# Fitting an antibody to a helix of a YCII-related protein

A single glutamate dominates this site on a YCII-related domain-containing protein from Pseudomonadota. It sits near the start of a helix, and side chains from both halves of the starting antibody Fv, VH and VL, gather around it. The interfaces described here come from a model, and every effect on binding is a prediction drawn from them rather than a measurement.

Target sequence: MWRHDVKTVVILTLKTGASGEALARLSAQETEAVWQGFATGCVRAAYGLLEGAGAVLELETATAEEAARYVDSLPYVAQGLLDVRRCALKPFSGFAMLTK

Starting Fv: VH: QVQLVQSGAEVKKPGSSVKVSCKASGGIFTKSLIHWVRQAPGQGLEWIGRILPLLDWTNYNQKFKGRATITADKSTSTAYMELSSLRSEDTAVYYCARKDYEDDEVSEYWGQGTLVTVSS VL: QIQLTQSPSSLSASVGDRVTITCSASSSSDLFYWYQQKPGKAPKAWIYYVSNLFSGVPSRFSGSGSGTDYTLTISSLQPEDFATYYCQQDYIDTVTFGGGTKVEIK

A model of the two together, with the target as the first chain:
């Protein structure tokens, strides 16, 4: 039995009334935490929202709990600056119909 | 050392728009918090809004929401403030101010100001 | 809605005097700043986070406060201190300036 990593999409949006100074003060630590996520292979992609204050992360972890722990450790999340939505994903099953 | 150089004075007609630039040299522009503040003749200071260029995040004084647009160009280290639907009451010196954070300390720098005159 | 009431609006003092300027806020925040401005010049950042002096600010200046009441004190006024002083508070998502206090030579 071989291991099956969990893919999670995480949508992070700025809470109403979040402190602009806190965002500025913690920005380097937040960026470093996301970079360390790339280095460990946990973070596979990171994007900013085109409109509105927020970001999207694509994570791959052994368990959904591991993804949640990583997100909860992000400086902006830990300081209560962001709303977090996590979507654990499975492969798109519709592609199976494309084989003979 | 950090310096902020603003665009030159402007004379505008009511109903038009103005866009003031603020070019930063020195420091790390993207991690700074850039404020826009104005001062009408003989009056006090009034906050317009701010931008964090790293995240492209903006925050406005409610009085100016809908009329003010603050942007930044990271490649040129330049912040902009555009004010639309100008009125004579918008005649003021417009300043940019930059806050940099290092550990528990704050550094703050101000541009020289840009006089915008709105006359009929 | 944040309001900062700064008093007095002006004062006259002599070199060597102790000067106190007050600022009353409608809300409490440690993100509280003081600025000095001379005629025809941009403001200069003077005090951050209630009581910390910006680099180059003389030690005769001090800031204090808690809750909604904040003060700027000059222990012994010098000729270069004649200016207008503004308080500023950053509360949640709003930045507000006080109306200013003009310190003039007596």
């Amino acid at each position: 039995m071989w291991r099956h990593d969990v893919k999670t999409v995480v949508i992070l949006t700025l809470k109403t009334g979040a402190s602009g100074e806190a965002l500025a003060r913690l920005s380097a630590q937040e960026t470093e935490a996301v970079w360390q996520g790339f280095a460990t292979g946990c973070v596979r992609a990171a994007y900013g929202l085109l409109e509105g204050a927020g970001a999207v992360l694509e994570l791959e972890t052994a368990t959904a709990e591991e993804a949640a722990r990583y997100v909860d450790s992000l400086p902006y999340v830990a300081q209560g600056l962001l709303d977090v939505r996590r979507c654990a994903l499975k492969p798109f099953s519709g592609f199976a119909m494309l084989t003979k | 050392q950090v310096q902020l150089v603003q665009s030159g004075a402007e004379v505008k007609k009511p109903g038009s728009s103005v866009k003031v630039s603020c070019k930063a040299s020195g420091g790390i522009f993207t991690k700074s918090l850039i404020h826009w503040v104005r001062q009408a003749p003989g009056q006090g200071l009034e906050w317009i809004g701010r931008i964090l260029p790293l995240l492209d995040w903006t925050n406005y004084n409610q009085k100016f929401k809908g009329r003010a647009t603050i942007t930044a160009d990271k490649s040129t280290s330049t912040a902009y403030m555009e004010l639309s639907s100008l009125r004579s009451e918008d005649t003021a010196v417009y300043y940019c101010a930059r806050k940099d954070y290092e550990d528990d300390e704050v550094s703050e720098y101000w541009g020289q100001g840009t006089l915008v005159t709105v006359s009929s | 809605q944040i309001q900062l009431t700064q008093s007095p609006s002006s004062l006259s003092a002599s070199v060597g005097d102790r000067v106190t300027i007050t600022c009353s806020a409608s809300s409490s925040s440690d993100l509280f700043y003081w600025y000095q401005q001379k005629p025809g010049k941009a403001p200069k950042a003077w005090i951050y986070y209630v009581s910390n002096l910006f680099s180059g600010v003389p030690s005769r200046f001090s800031g204090s406060g808690s809750g909604t009441d904040y003060t700027l004190t000059i222990s012994s006024l010098q000729p270069e201190d004649f200016a207008t002083y503004y308080c500023q508070q950053d509360y949640i998502d709003t930045v507000t300036f006080g109306g200013g206090t003009k310190v003039e030579i007596k």

Numbering is sequential along each chain and follows no antibody scheme. The glutamate is target Glu21, which forms a salt bridge with VH Lys99 and hydrogen bonds with VH Tyr101, VL Tyr33 and VL Tyr49. Nearby, CDR-H2 covers target Leu23 and Ala24, while CDR-L3 meets the loop preceding the helix. Each step is compared with the reference, meaning the best design so far.

## 1. VH L52M

Methionine replaces VH Leu52, which rests against target Leu23 and Ala24 from CDR-H2. With L52M in place, the binder is predicted to roughly match the reference, so leucine stays. Methionine covers the same pair, and a few contacts appear elsewhere, around target Ala18 and Gly20. One medium-sized hydrophobic side chain seems to serve as well as the other.

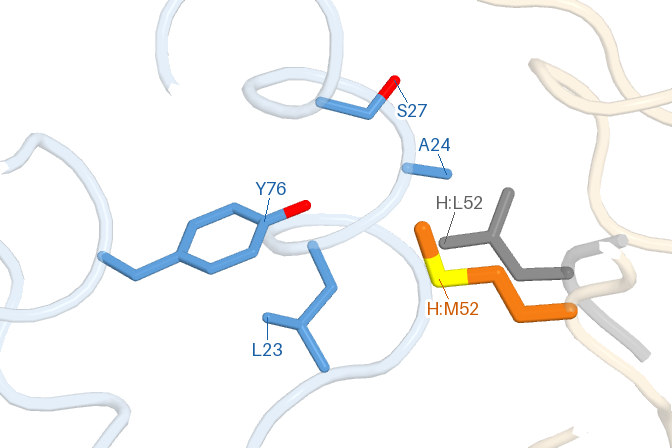
VH L52M beside target Leu23, Ala24, Ser27 and Tyr76, with the old side chain gray, the new one orange and target residues blue. Only one of the repeated predictions is pictured each time, with dashes for its possible hydrogen bonds; the text goes by what most predictions agree on, which may be fewer bonds.

## 2. VH L33R

VH Leu33, in CDR-H1, lies against target Glu21 and Ala24. In the L33R variant, predicted recognition of the target is far poorer, and the substitution is dropped. No reliable binding geometry emerges, so contacts cannot explain the loss. Arginine might seem a natural partner for glutamate, but it may be too long and polar to fit this close to the helix.

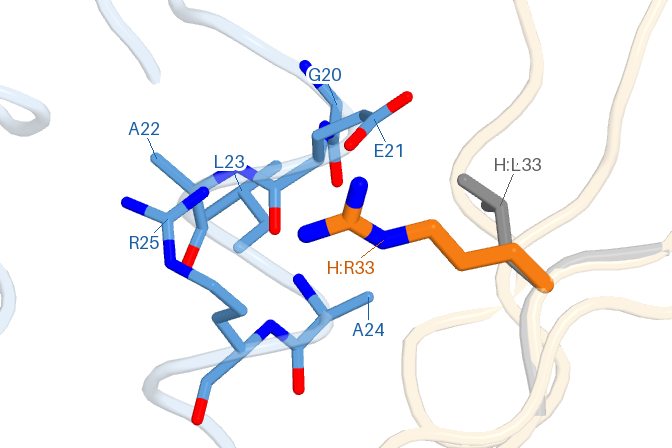
VH L33R, overlaid on the reference pose, with target Gly20 through Arg25.

## 3. VH R50Q

VH Arg50, in CDR-H2, only grazes target Gly20 and Glu21. Applied to the reference, R50Q favors predicted binding and is carried forward. Glutamine just brushes Gly20, against which VH Leu33 now settles, while Glu21 loses its salt bridge to VH Lys99 and its hydrogen bond to VH Tyr101. These contacts do not readily explain a gain. Perhaps it helps to remove a bulky, charged group that lacks a firm partner on the target.

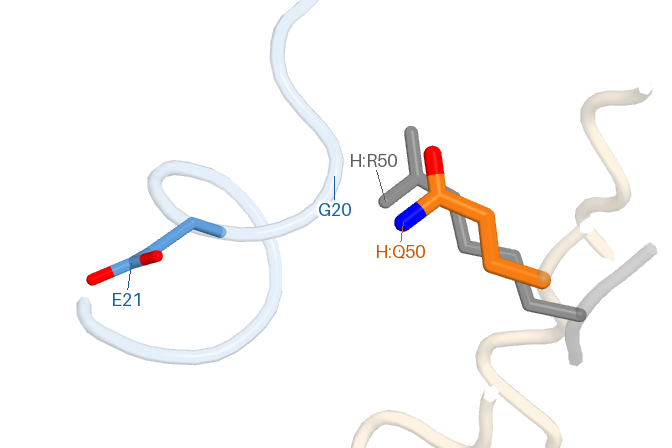
VH R50Q near target Gly20 and Glu21.

## 4. VH L52S

Serine takes the place of VH Leu52 over target Leu23 and Ala24. With L52S in place, the binder is expected to fall far short of the reference, which keeps its leucine. The model cannot place this variant with confidence. Serine is probably too small and polar to cover the hydrophobic patch.

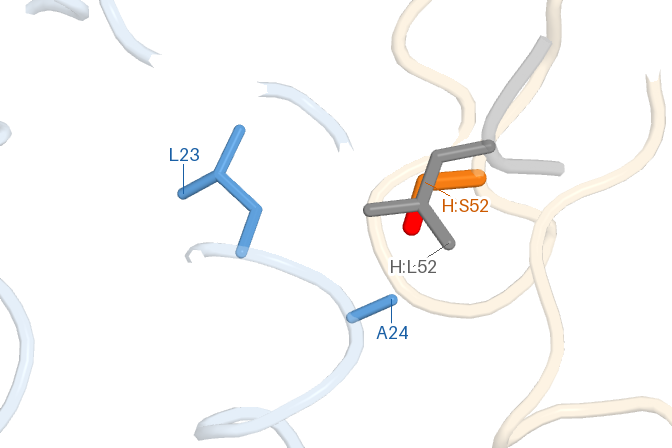
VH L52S with target Leu23 and Ala24.

## 5. VL I92G

VL Ile92, in CDR-L3, leans on target Gly17. In the I92G variant, predicted recognition is intact, and the reference stands. Glycine makes only glancing contact with target Gly17 through Gly20. Since the whole side chain can go at no clear cost, its packing probably contributes little.

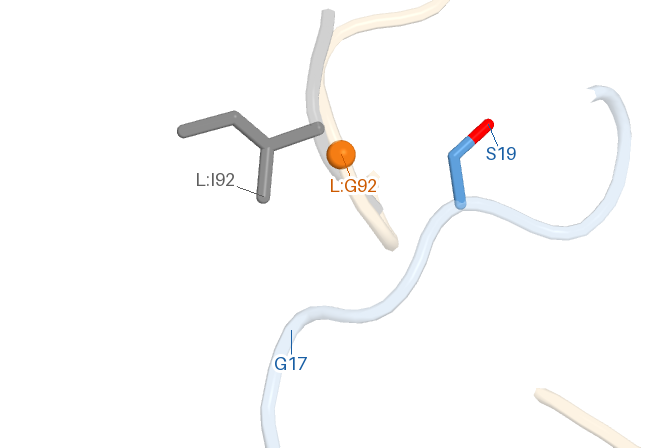
VL I92G beside target Gly17 and Ser19.

## 6. VH L52K

This substitution puts lysine where VH Leu52 meets target Leu23 and Ala24. Applied to the reference, L52K strongly disfavors predicted binding and is set aside. There is no dependable pose to inspect. Lysine is long and flexible like the tolerated methionine, so the likely problem is its charge, which is costly to remove from water and bury against a nonpolar surface.

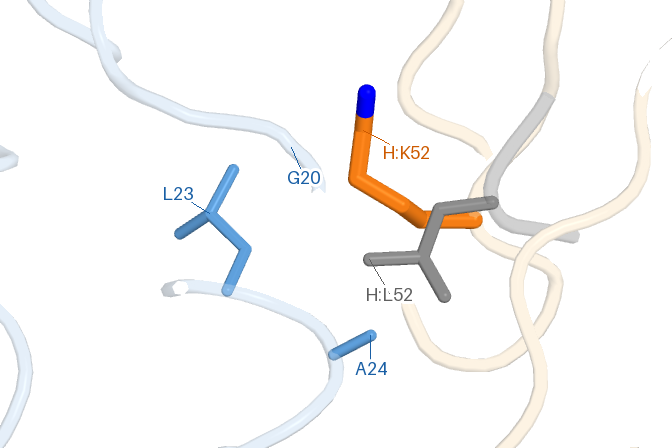
VH L52K with target Gly20, Leu23 and Ala24.

## 7. VH Y101W

VH Tyr101, in CDR-H3, spans target Glu21, Ala24 and Arg25. With Y101W in place, the binder is modelled as about equal to the reference, so tyrosine remains. Tryptophan covers the same residues, and VL Tyr33 gains packing against Glu21. A broad aromatic face seems to matter more here than the particular ring.

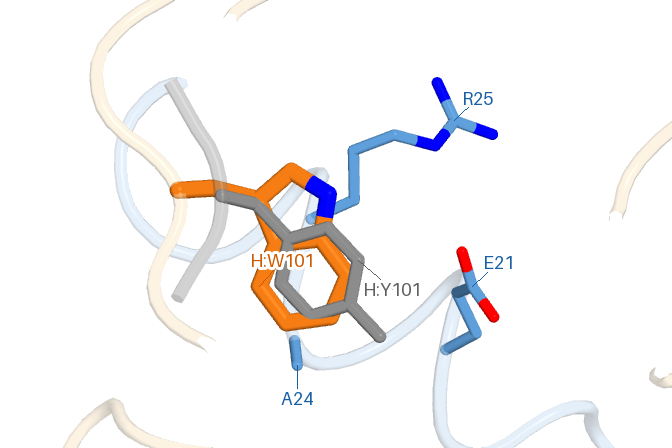
VH Y101W against target Glu21, Ala24 and Arg25.

## 8. VH Q50S

VH Gln50, in faint contact with target Gly20, is shortened to serine. In the Q50S variant, computed recognition is essentially unchanged, and glutamine stays. Serine has no persistent target contact. Elsewhere, VL Ile92 gains a backbone hydrogen bond to target Ser19, and VH Trp57 loses touch with target Ala53. This supports the idea that the gain in step 3 comes from removing arginine.

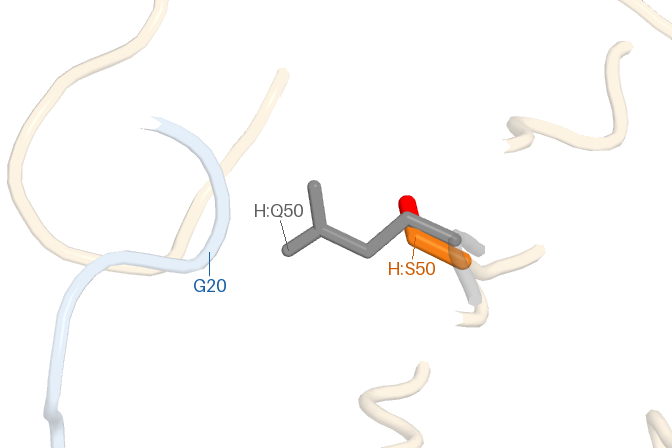
VH Q50S near target Gly20.

## 9. VL L31M

VL Leu31, in CDR-L1, sits against target Glu21. Applied to the reference, L31M is predicted to be binding-neutral and is not adopted. Methionine keeps that contact, while VL Tyr33 adds packing on Glu21 and VH Leu33 on target Ala24. The exchange probably leaves the local chemistry much as it was.

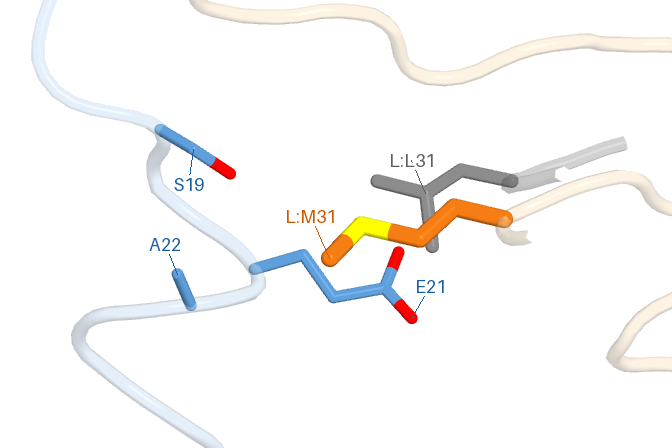
VL L31M beside target Ser19, Glu21 and Ala22.

## 10. VH K31H

VH Lys31, in CDR-H1, skims target Ala24, Ser27 and Ala28. With K31H in place, the binder is predicted to outbind the reference and takes over that role. Histidine packs against Ser27 and hydrogen-bonds to target Thr31. VH Leu33 also gains contact with Ala24, while VH Leu55 loses target Leu23. A compact polar ring plausibly suits these small hydroxyl-bearing residues better than a mobile lysine does.

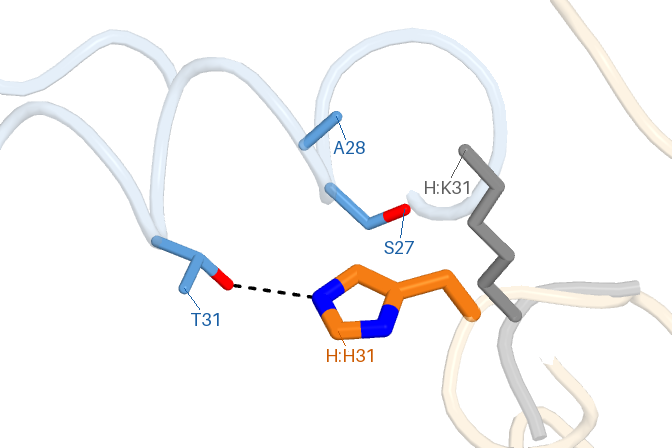
VH K31H with target Ser27, Ala28 and Thr31.

## 11. VH H31V

Valine replaces VH His31, the partner of target Ser27 and Thr31. In the H31V variant, predicted recognition is poorer, so histidine is retained. Valine scarcely reaches target Ala24 and Ser27, and its side chain cannot form a hydrogen bond. Together with the lysine result, this suggests that the position benefits from both close packing and a well-placed polar atom.

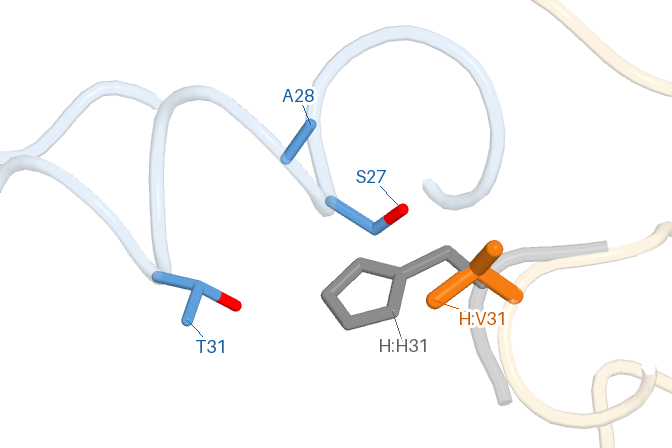
VH H31V with target Ser27, Ala28 and Thr31.

## 12. VH L52F + VL L31D

Two leucines change together: VH Leu52, on target Leu23 and Ala24, and VL Leu31, on target Glu21. Applied to the reference, L52F + L31D favors predicted binding, and both substitutions are carried forward.

VH Phe52 keeps the old contacts and extends to target Ser27, while VH Leu55 trades target Tyr76 for Leu23. VL Asp31 still touches Glu21, bringing like charges close, but also forms a salt bridge with target Arg25. The larger hydrophobic surface, the new charge pair or both could explain the gain, since neither substitution is tested alone.

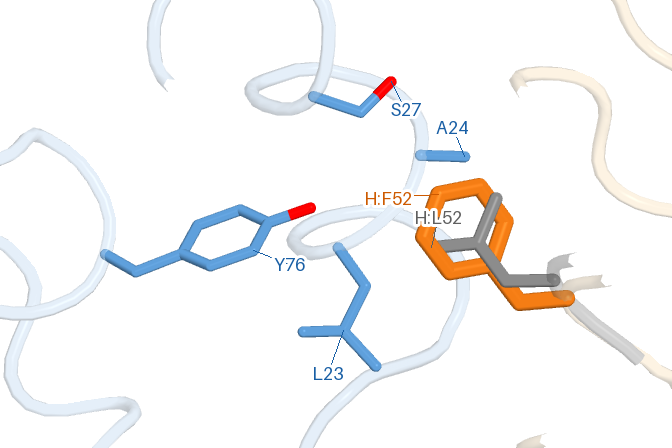
VH L52F with target Leu23, Ala24, Ser27 and Tyr76.

## 13. VH F52Y + VH K99H

VH Phe52 covers target Leu23, Ala24 and Ser27, and VH Lys99, in CDR-H3, again has its salt bridge to target Glu21 in the current reference. With F52Y + K99H in place, the binder is expected to underperform the reference, and neither is kept.

VH Tyr52 stays on Leu23 and Ala24 and hydrogen-bonds to Ser27, but VH His99 has no stable target contact. Among other shifts, VH His31 loses its hold on target Ser27 and Thr31. The added hydroxyl may disturb that histidine, or the missing lysine may matter, and this pair cannot separate the two.

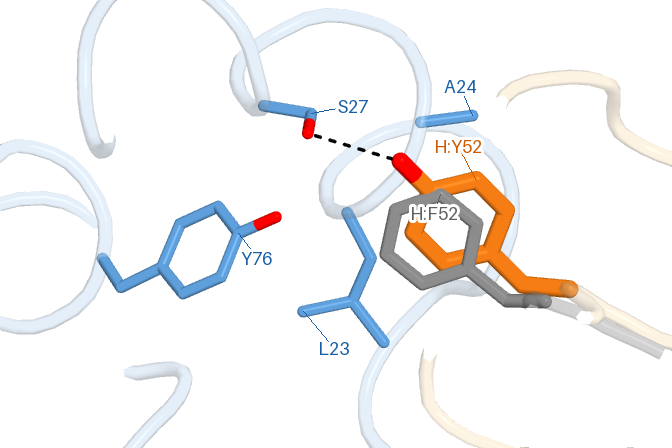
VH F52Y with target Leu23, Ala24, Ser27 and Tyr76.

## 14. VL D93N

VL Asp93, in CDR-L3, touches target Gly17. In the D93N variant, modelled recognition holds about level, leaving the reference unchanged. Asparagine, whose amide can donate hydrogen bonds, engages the backbone of target Ala18 and Gly20. However, the salt bridges to target Glu21 and Arg25 disappear, as does the VH Leu33 contact with target Ala24. The gains and losses may cancel.

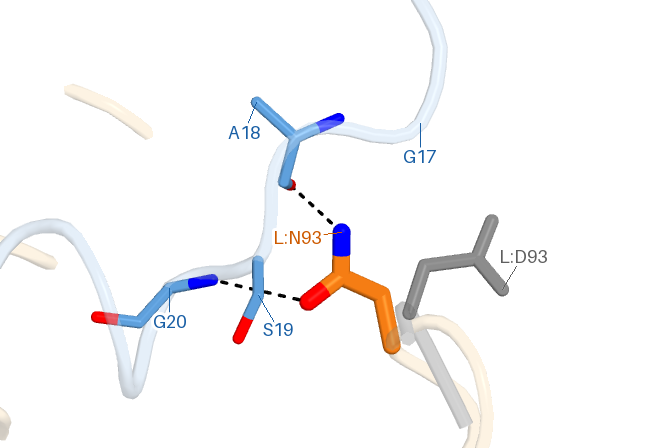
VL D93N beside target Gly17 through Gly20.

## 15. VH Q50E + VH Y101E

VH Gln50 lightly touches target Gly20, while VH Tyr101 lies across target Glu21, Ala24 and Arg25, with its hydrogen bond to Glu21 now restored. Applied to the reference, Q50E + Y101E strongly disfavors predicted binding and is rejected.

VH Glu50 remains marginal to the interface. VH Glu101 forms a salt bridge with Arg25 but gives up Glu21 and Ala24. Losing the aromatic face and adding negative charge around Glu21, already close to VL Asp31 and Asp90, are both plausible causes. Neither substitution can be blamed alone.

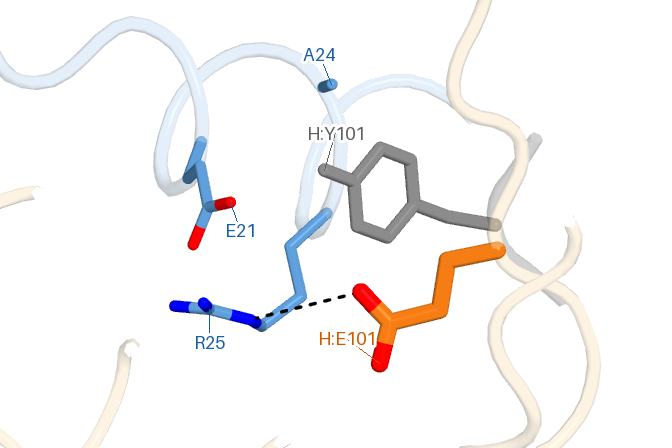
VH Y101E with target Glu21, Ala24 and Arg25.

## The resulting design

The best design is the reference from step 12, carrying VH K31H + VH R50Q + VH L52F + VL L31D. It is predicted to bind far better than the starting Fv, and its interface is modelled with confidence.

Final Fv: VH: QVQLVQSGAEVKKPGSSVKVSCKASGGIFTHSLIHWVRQAPGQGLEWIGQIFPLLDWTNYNQKFKGRATITADKSTSTAYMELSSLRSEDTAVYYCARKDYEDDEVSEYWGQGTLVTVSS VL: QIQLTQSPSSLSASVGDRVTITCSASSSSDDFYWYQQKPGKAPKAWIYYVSNLFSGVPSRFSGSGSGTDYTLTISSLQPEDFATYYCQQDYIDTVTFGGGTKVEIK

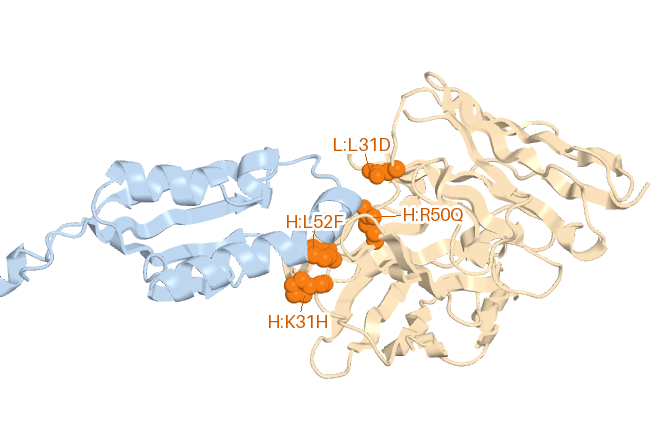
The whole final complex, with the target pale blue, the binder pale orange and side chains that differ from the start as orange spheres.

## What this target wants from a binder

The predictions favor hydrophobic cover over target Gly20, Leu23 and Ala24, supplied by VH Leu33, Phe52, Leu55 and Trp57. At VH 52, leucine and methionine are comparable, and phenylalanine belongs to an improving pair. Avoid serine or lysine there, and arginine at VH 33.

Toward target Ser27 and Thr31, the predictions prefer histidine at VH 31 to lysine or valine. At VH 50 they favor a smaller neutral residue, glutamine or serine, over arginine. VL 92 and 93 tolerate the substitutions tried.

Around target Glu21 and Arg25, the favored arrangement has an aromatic ring at VH 101, lysine at VH 99, tyrosine at VL 33 and aspartate at VL 31. The lysine and aspartate are tested only in paired substitutions, and VL 33 is never varied. Avoid placing glutamates at VH 50 and 101 together, or combining VH Tyr52 with His99. Both variants gain a polar contact yet lose predicted binding, so weigh each new bond against the contacts lost with it.